# Mutating a minibinder against a peptidase A2 domain

The target was a peptidase A2 domain-containing protein, and the sequence used may represent only one domain of it. The site spanned strands, helices and adjoining loops, with hydrophobic side chains lying among charged ones.

Target sequence: MRITGFFDERFEPPAPFIRTVLKSKNLGLSHRLHLHIDTGASVTIIFDKDIELLGINPEKLKKAERNVGGIGGMVNTYVIEDATLLFRTEDRKIHEEKLRLFVGKHDPTKLSPSEIEIIMRMPSLLGRDIIHRFKLVCDKSEDEIYLESTTPP

Starting minibinder, 77 residues: NLSEEEIYAQFDLDASADVAHVESLRELSDEELIQYFRQFGPNSFELFESLYRANGGDREAAFDEFIAIIRAIAGEQ

Predicted structure:
């Protein structure tokens, strides 16, 4: 099976992204979520923009065991323990991946207005916790970006 | 919770769903809007308040600009 991403031209150079739907039964959440495919990220994490667009209250979440680096240093990190990412395959089926989804929230009281704008443009990341479950193909010369199953036929 | 059909539809959406959600906030009173942002959107609150002041207290103009920013942020593709 193959899950096709896209290159987002709002980034320079264009950045690889993938469309998902985030589900969490405990949060009553089923919502579109676009993630930057980032092999430099150890974990899949959503940041301030997506926290707010999805209507997630971080105070209802458990704090993570460690924090993640962000603008101005470490960010407060929380966990959605029961998250599922849904992906649409090229043959129009739904593929599910269960994960502990990290939530990285900056404290706006410690930021200037210009820093707040930067943070609200910061993409949420698909990290190696998910990426390594697949074969990643990223070939900008052919305009190709996708995740492919590694299970032999 | 969305039905399976509604979940499939999510994949075809661009920023329009996020915009529709923010448009629904126009109906809130000022007090309700502040409560919403304090619970769910402290960065969005600071941004919206800045737009509100920049527009001389014109709430509708602030929402129009905020919607434009949401379209840009939500990753239209």

No binding measurements entered this work, and every structure and outcome was a prediction. In each round, a script mutated the parent, meaning the best design so far. A variant replaced the parent only where stated.

## Binder helices 1 and 4

Round 1 introduced Ile7Leu/Tyr8Asn into binder helix 1. The starting design could not be placed reliably on the target, so neither original residue had assignable contacts. The pair was expected to make no real difference. The variant's placement remained just as uncertain.

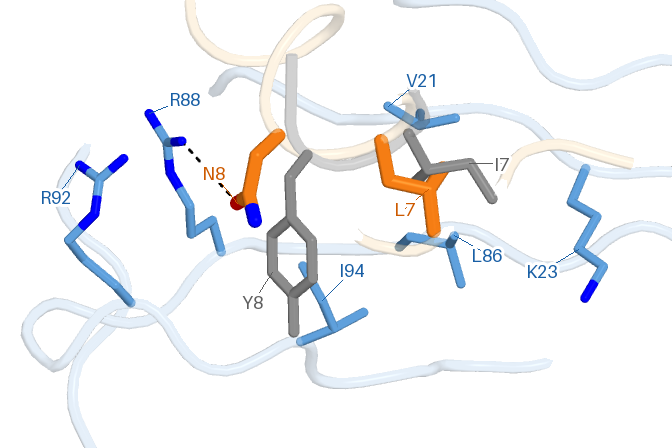
Binder Ile7Leu/Tyr8Asn, with old side chains in gray, new ones in orange, and target residues including Val21, Leu86 and Ile94 in blue. These views use one predicted model apiece and draw its polar contacts as dashes; the text goes by what most predictions agree on, which may be fewer bonds.

Round 2 tested Asn43Trp in binder helix 4, again without known contacts for the original residue. The predicted effect was neutral. A large aromatic side chain here did not settle the binder on the target.

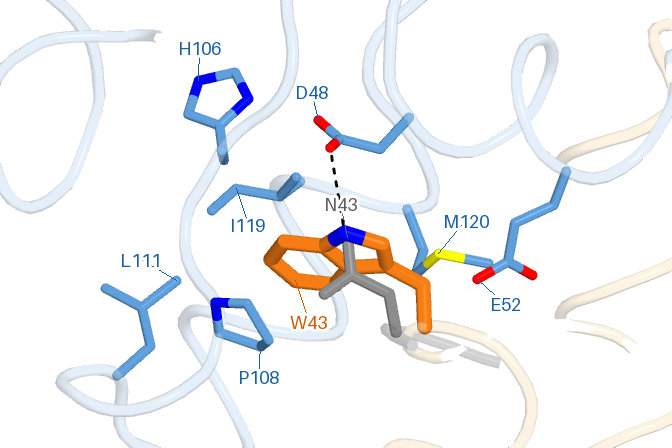
Binder Asn43Trp with target Asp48, Glu52, Pro108 and Met120.

Round 3 combined Ile7Leu/Asp12Pro, two helix 1 positions with no defined partners in the parent. This was expected to hurt, and no reliable binding mode emerged. Proline may have disturbed the helix, as it lacks a backbone amide hydrogen, but it was not tested alone.

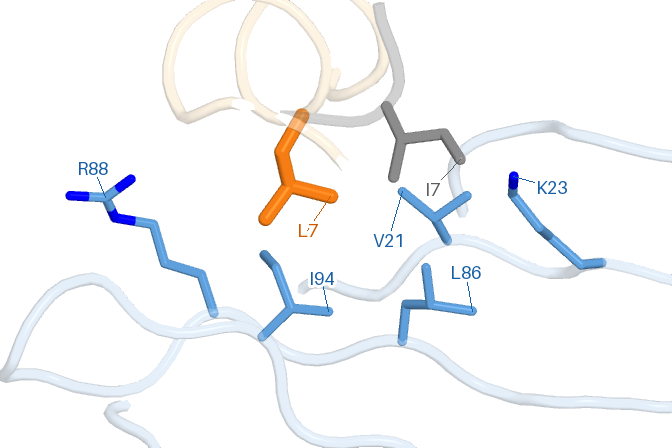
Binder Ile7Leu with target Val21, Leu86 and Ile94.

## The target's Glu52 helix and its surroundings

Round 4 made His21Gln/Gly41Met, in binder helix 2 and the loop before helix 4, where contacts were likewise undefined. The pair was expected to help greatly, and the variant became the parent. In the now defined complex, binder Met41 lay against target Glu52, while binder Gln21 grazed target Leu53. Replacing glycine may have both restrained the loop and added packing surface, although this round did not separate the mutations.

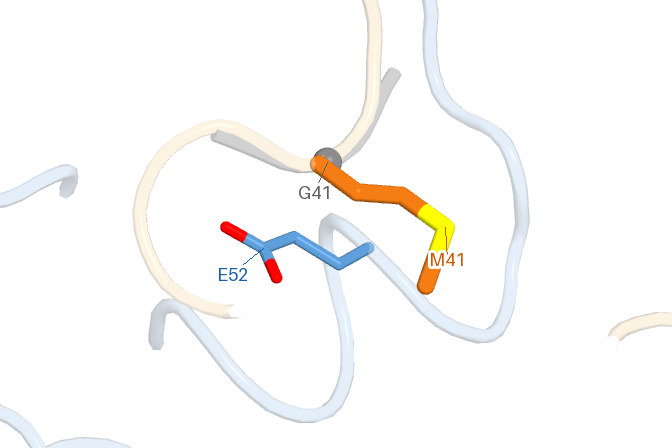
Binder Gly41Met with target Glu52.

Round 5 applied Ser44Asp/Glu76Gly. Binder Ser44, in helix 4, had hydrogen-bonded to target Glu52 through both backbone and side chain. Binder Glu76, in the tail, had rested on target Arg10 and made a backbone hydrogen bond to it. The mutations were expected to hurt severely, and the binder could no longer be placed reliably. Repulsion between the new aspartate and target Glu52 was a plausible cause, as was a looser tail.

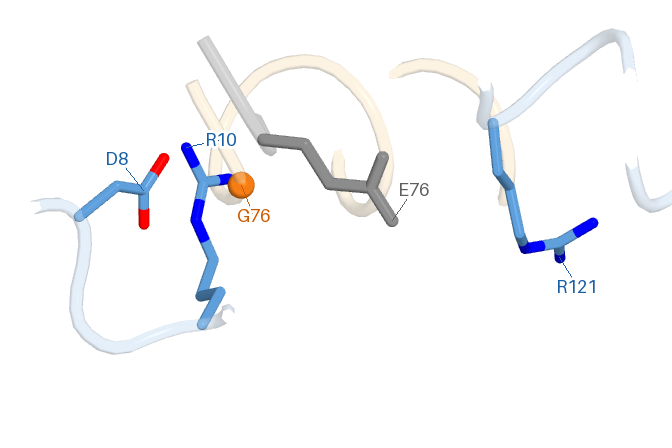
Binder Glu76Gly, overlaid on the parent's pose, with target Asp8, Arg10 and Arg121.

Round 6 examined Gln10His/Asp18Gly. In helix 1, binder Gln10 had contacted target Val21 and hydrogen-bonded to target Ser30. In helix 2, binder Asp18 had a hydrogen bond to target His31 and a salt bridge to target Arg32. The change was expected to hurt. Histidine kept most of glutamine's contacts, whereas glycine only brushed target Leu53, suggesting that the lost carboxylate contributed.

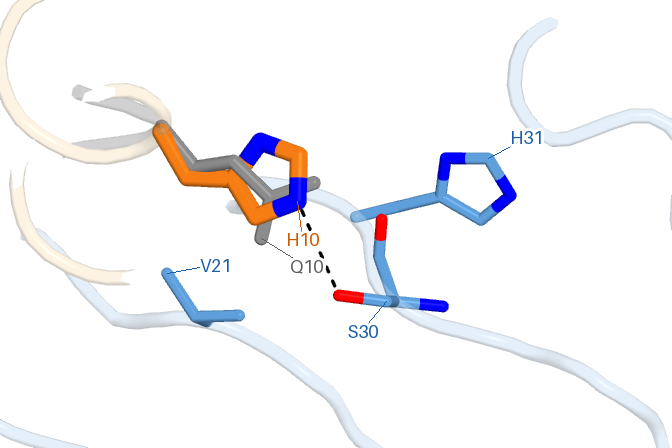
Binder Gln10His with target Val21, Ser30 and His31.

## Binder helix 5 and the target surface around Ile116

Round 7 placed Ala74Leu in binder helix 5, where alanine had scarcely reached target Arg32 and Leu53. It was expected to help and was carried forward. The leucine packed against target Lys49, and its backbone hydrogen-bonded to target Arg10. Its longer side chain probably suited the hydrocarbon stretch of the lysine. Elsewhere, binder Gln10 shifted from target Ser30 to Arg32.

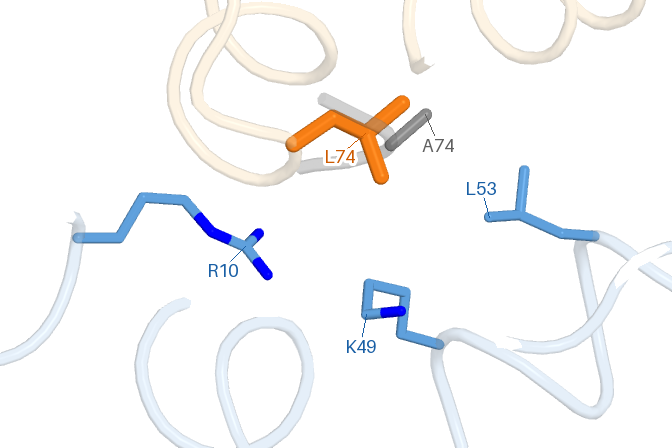
Binder Ala74Leu with target Arg10, Lys49 and Leu53.

Round 8 introduced Glu46Arg/Ile70Trp. Binder Glu46, in helix 4, had touched target Ile116, while binder Ile70, in helix 5, had no consistent partner. Together they were expected to help, and both entered the parent. The arginine kept the Ile116 contact and hydrogen-bonded to the backbone of target Pro108 and Leu111. The tryptophan reached target Lys49 and Met120. Arginine's reach toward loop carbonyls and tryptophan's broad ring could each have explained the gain.

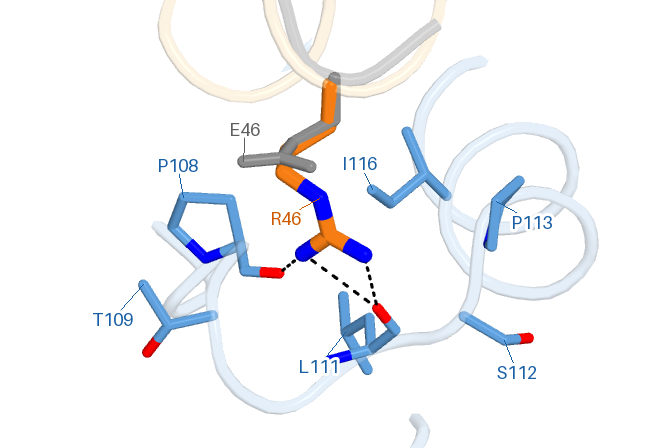
Binder Glu46Arg with target Pro108, Leu111 and Ile116.

## The target's strands and neighboring Glu52

Round 9 tested Phe11Ile/Ser44His. Binder Phe11, in helix 1, had nestled among target Arg19, Thr20, Val21, Phe87, Arg88 and Ile94, and binder Ser44 had held target Glu52. The pair was expected to hurt badly, leaving no dependable binding mode. Isoleucine may have underfilled the aromatic site, or histidine may have crowded the glutamate.

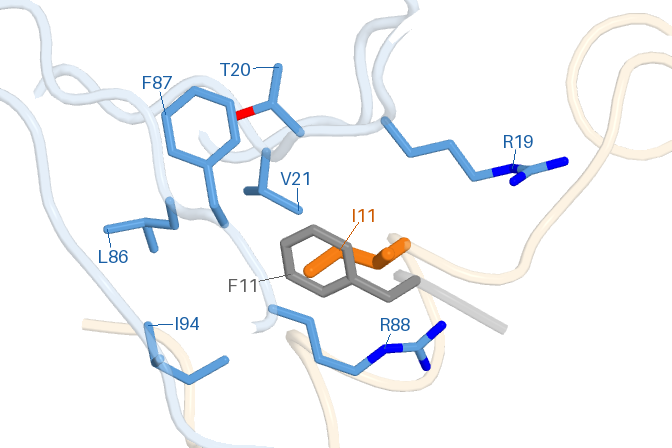
Binder Phe11Ile with target Arg19, Val21, Phe87, Arg88 and Ile94.

Round 10 made the single mutation Met41Ser, at the binder loop residue resting on target Glu52. This was expected to hurt. Serine still touched the glutamate, so the local contacts did not explain the result, though binder Leu13 lost its backbone hydrogen bond to target Arg32. The comparison supported methionine in its own right, perhaps for its longer nonpolar side chain.

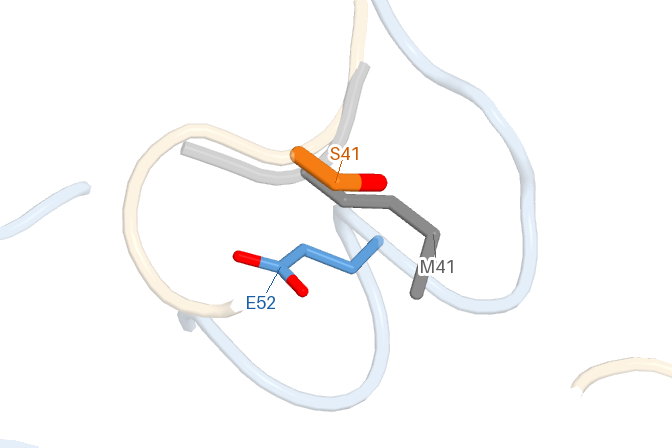
Binder Met41Ser with target Glu52.

Round 11 combined Asp18Glu/Met41Gly. Binder Asp18 had paired with target Arg32 and touched target Leu53, while the methionine had lain on target Glu52. These mutations were expected to hurt greatly. Glutamate preserved the aspartate's contacts, but glycine hardly reached target Glu52. In light of round 10, losing methionine seemed the likelier cause.

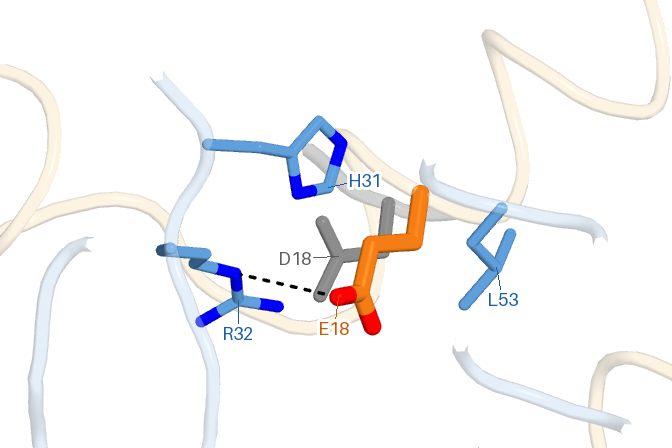
Binder Asp18Glu with target His31, Arg32 and Leu53.

Round 12 applied Asp12Gly/Asp18Ser. Binder Asp12 had formed salt bridges with target Arg88 and Arg92, and binder Asp18 with target Arg32. The substitutions were expected to hurt. Glycine made no lasting contact, and serine offered the arginine a hydrogen bond in place of a salt bridge. Poorer charge complementarity was the probable reason.

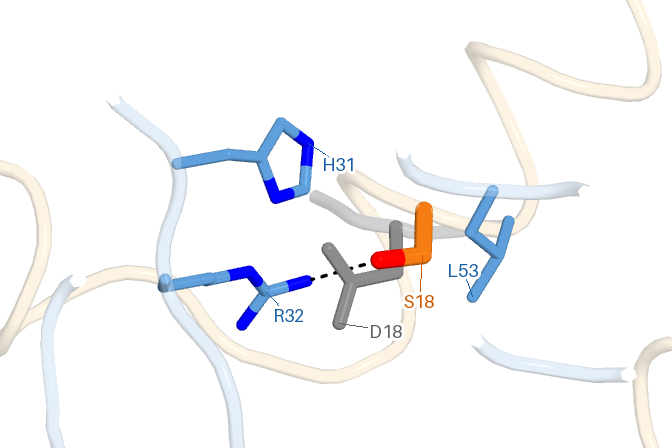
Binder Asp18Ser with target His31, Arg32 and Leu53.

Round 13 examined Asn1Tyr/Met41His, whose original side chains had packed against target Gly28 and Glu52, respectively. The pair was expected to hurt substantially. Tyrosine only skimmed target Gly28. Histidine kept contact with target Glu52 and added a hydrogen bond to its backbone, but binder Phe40 lost contact with target Gly55. The ring may have fitted the loop less well than flexible methionine, although the tyrosine could also have been responsible.

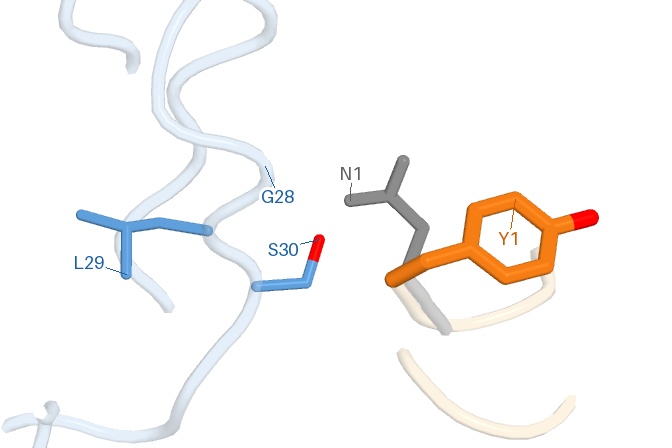
Binder Asn1Tyr with target Gly28, Leu29 and Ser30.

## Around target Asn57 and Arg32

Round 14 placed Gln39Glu in binder helix 3, where glutamine had made marginal contact with target Asn57. It was expected neither to help nor to hurt. A salt bridge formed with target Lys60, but may have been too exposed to water to add much.

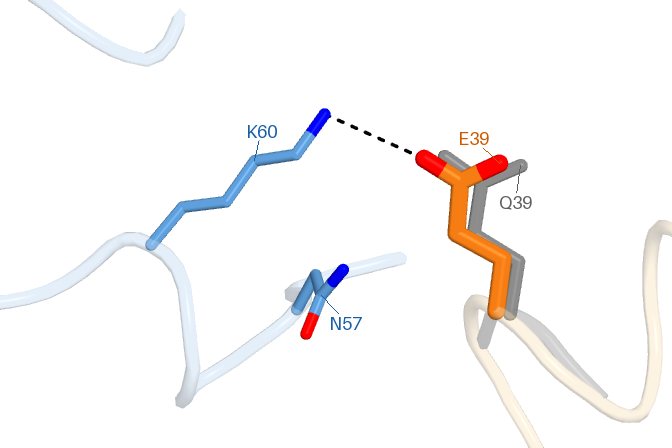
Binder Gln39Glu with target Asn57 and Lys60.

Round 15 introduced Leu13Asp/Val22Phe. Binder Leu13, in a loop, had met target Arg32 through packing and a backbone hydrogen bond, and binder Val22, in helix 2, had grazed target Leu53. The combination was expected to hurt severely. Aspartate retained both interactions and phenylalanine packed against target Leu53, so the local contacts offered no explanation. Binder Gln10 changed hydrogen-bond partners and binder Leu47 left target Pro113 and Glu117, possibly reflecting a broader shift.

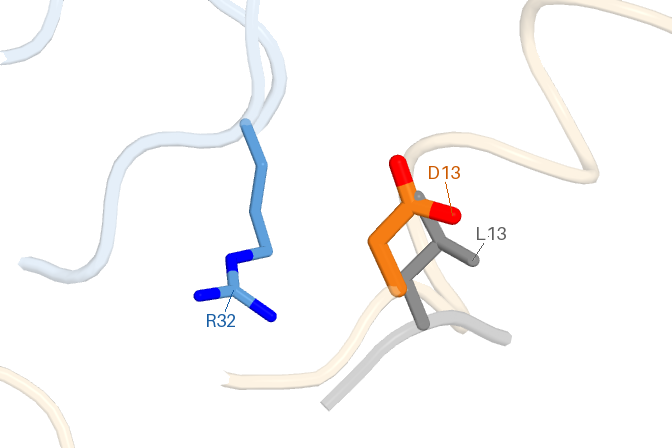
Binder Leu13Asp with target Arg32.

## Binder helix 4 against the target's helices

Round 16 tested Asn43Ala/Ile73Leu. Binder Asn43 had hydrogen-bonded to target Asp48 and Glu52 and touched target Ile116 and Met120. Binder Ile73, in helix 5, had engaged target Arg10, Lys49, Met120 and Arg121. Essentially no change was predicted. Leucine preserved the isoleucine's contacts, while alanine kept only the backbone hydrogen bond to target Glu52. The asparagine side chain may have been dispensable, or its loss offset by a new backbone hydrogen bond between binder Ala72 and target Arg10.

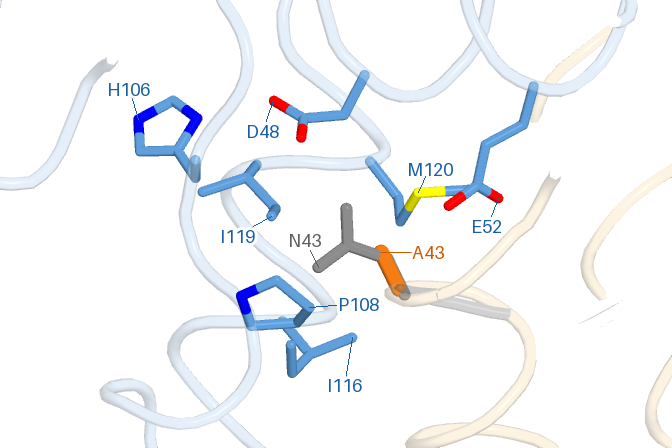
Binder Asn43Ala with target Asp48, Glu52, Ile116 and Met120.

Round 17 made Leu47Ile in binder helix 4, where leucine had covered target Pro113, Ile116 and Glu117. The mutation was expected to be neutral. Isoleucine retained only target Ile116, suggesting that the flanking contacts mattered little.

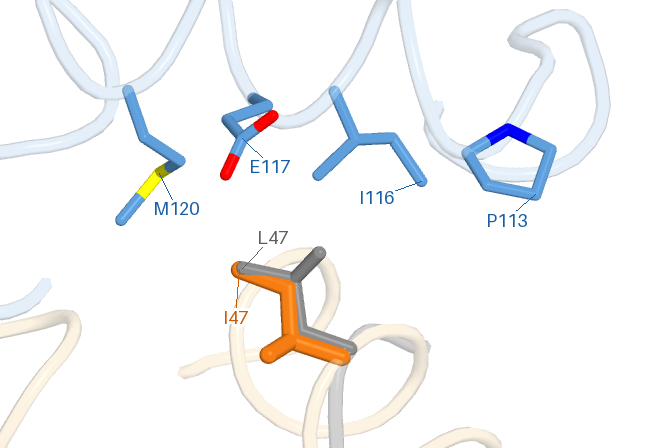
Binder Leu47Ile with target Pro113, Ile116, Glu117 and Met120.

## The whole interface

The best design came from round 8 and carried His21Gln/Gly41Met/Glu46Arg/Ile70Trp/Ala74Leu. It was predicted to be far better than the start, with a confidently modelled interface.

Final sequence: NLSEEEIYAQFDLDASADVAQVESLRELSDEELIQYFRQFMPNSFRLFESLYRANGGDREAAFDEFIAIWRAILGEQ

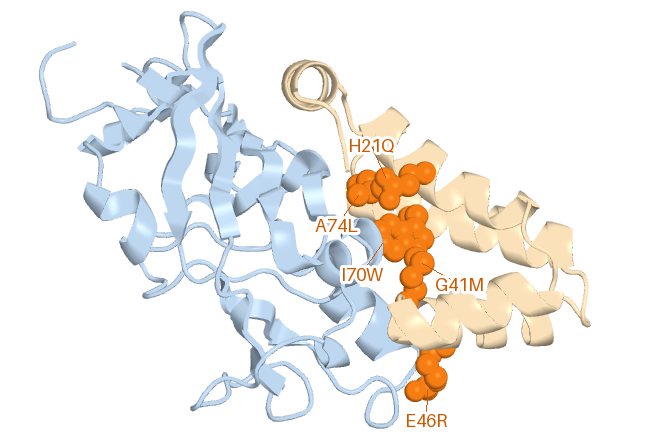
The final complex, with the target in pale blue, the binder in pale orange and the mutated side chains as orange spheres.

The predictions favored methionine at binder position 41, against target Glu52, and leucine over alanine at 74. Single mutations supported both, although Leu74 was not among the binder's main contacts in the final model. Paired mutations supported binder Gln21 near target His31 and Leu53, binder Arg46 against the backbone of the target's Pro108 loop, and binder Trp70 over target Lys49 and Met120.

Also on paired evidence, the predictions favored keeping an aromatic ring at binder position 11 on the target's strands, a small hydrogen-bond donor at 44 for target Glu52, and aspartates at 12 and 18 facing target arginines. They disfavored variants with serine, glycine or histidine at binder position 41, aspartate or histidine at 44, proline or glycine at 12, or Leu13Asp/Val22Phe. Binder positions 39, 43, 47 and 73 tolerated the substitutions tried, without predicted gain.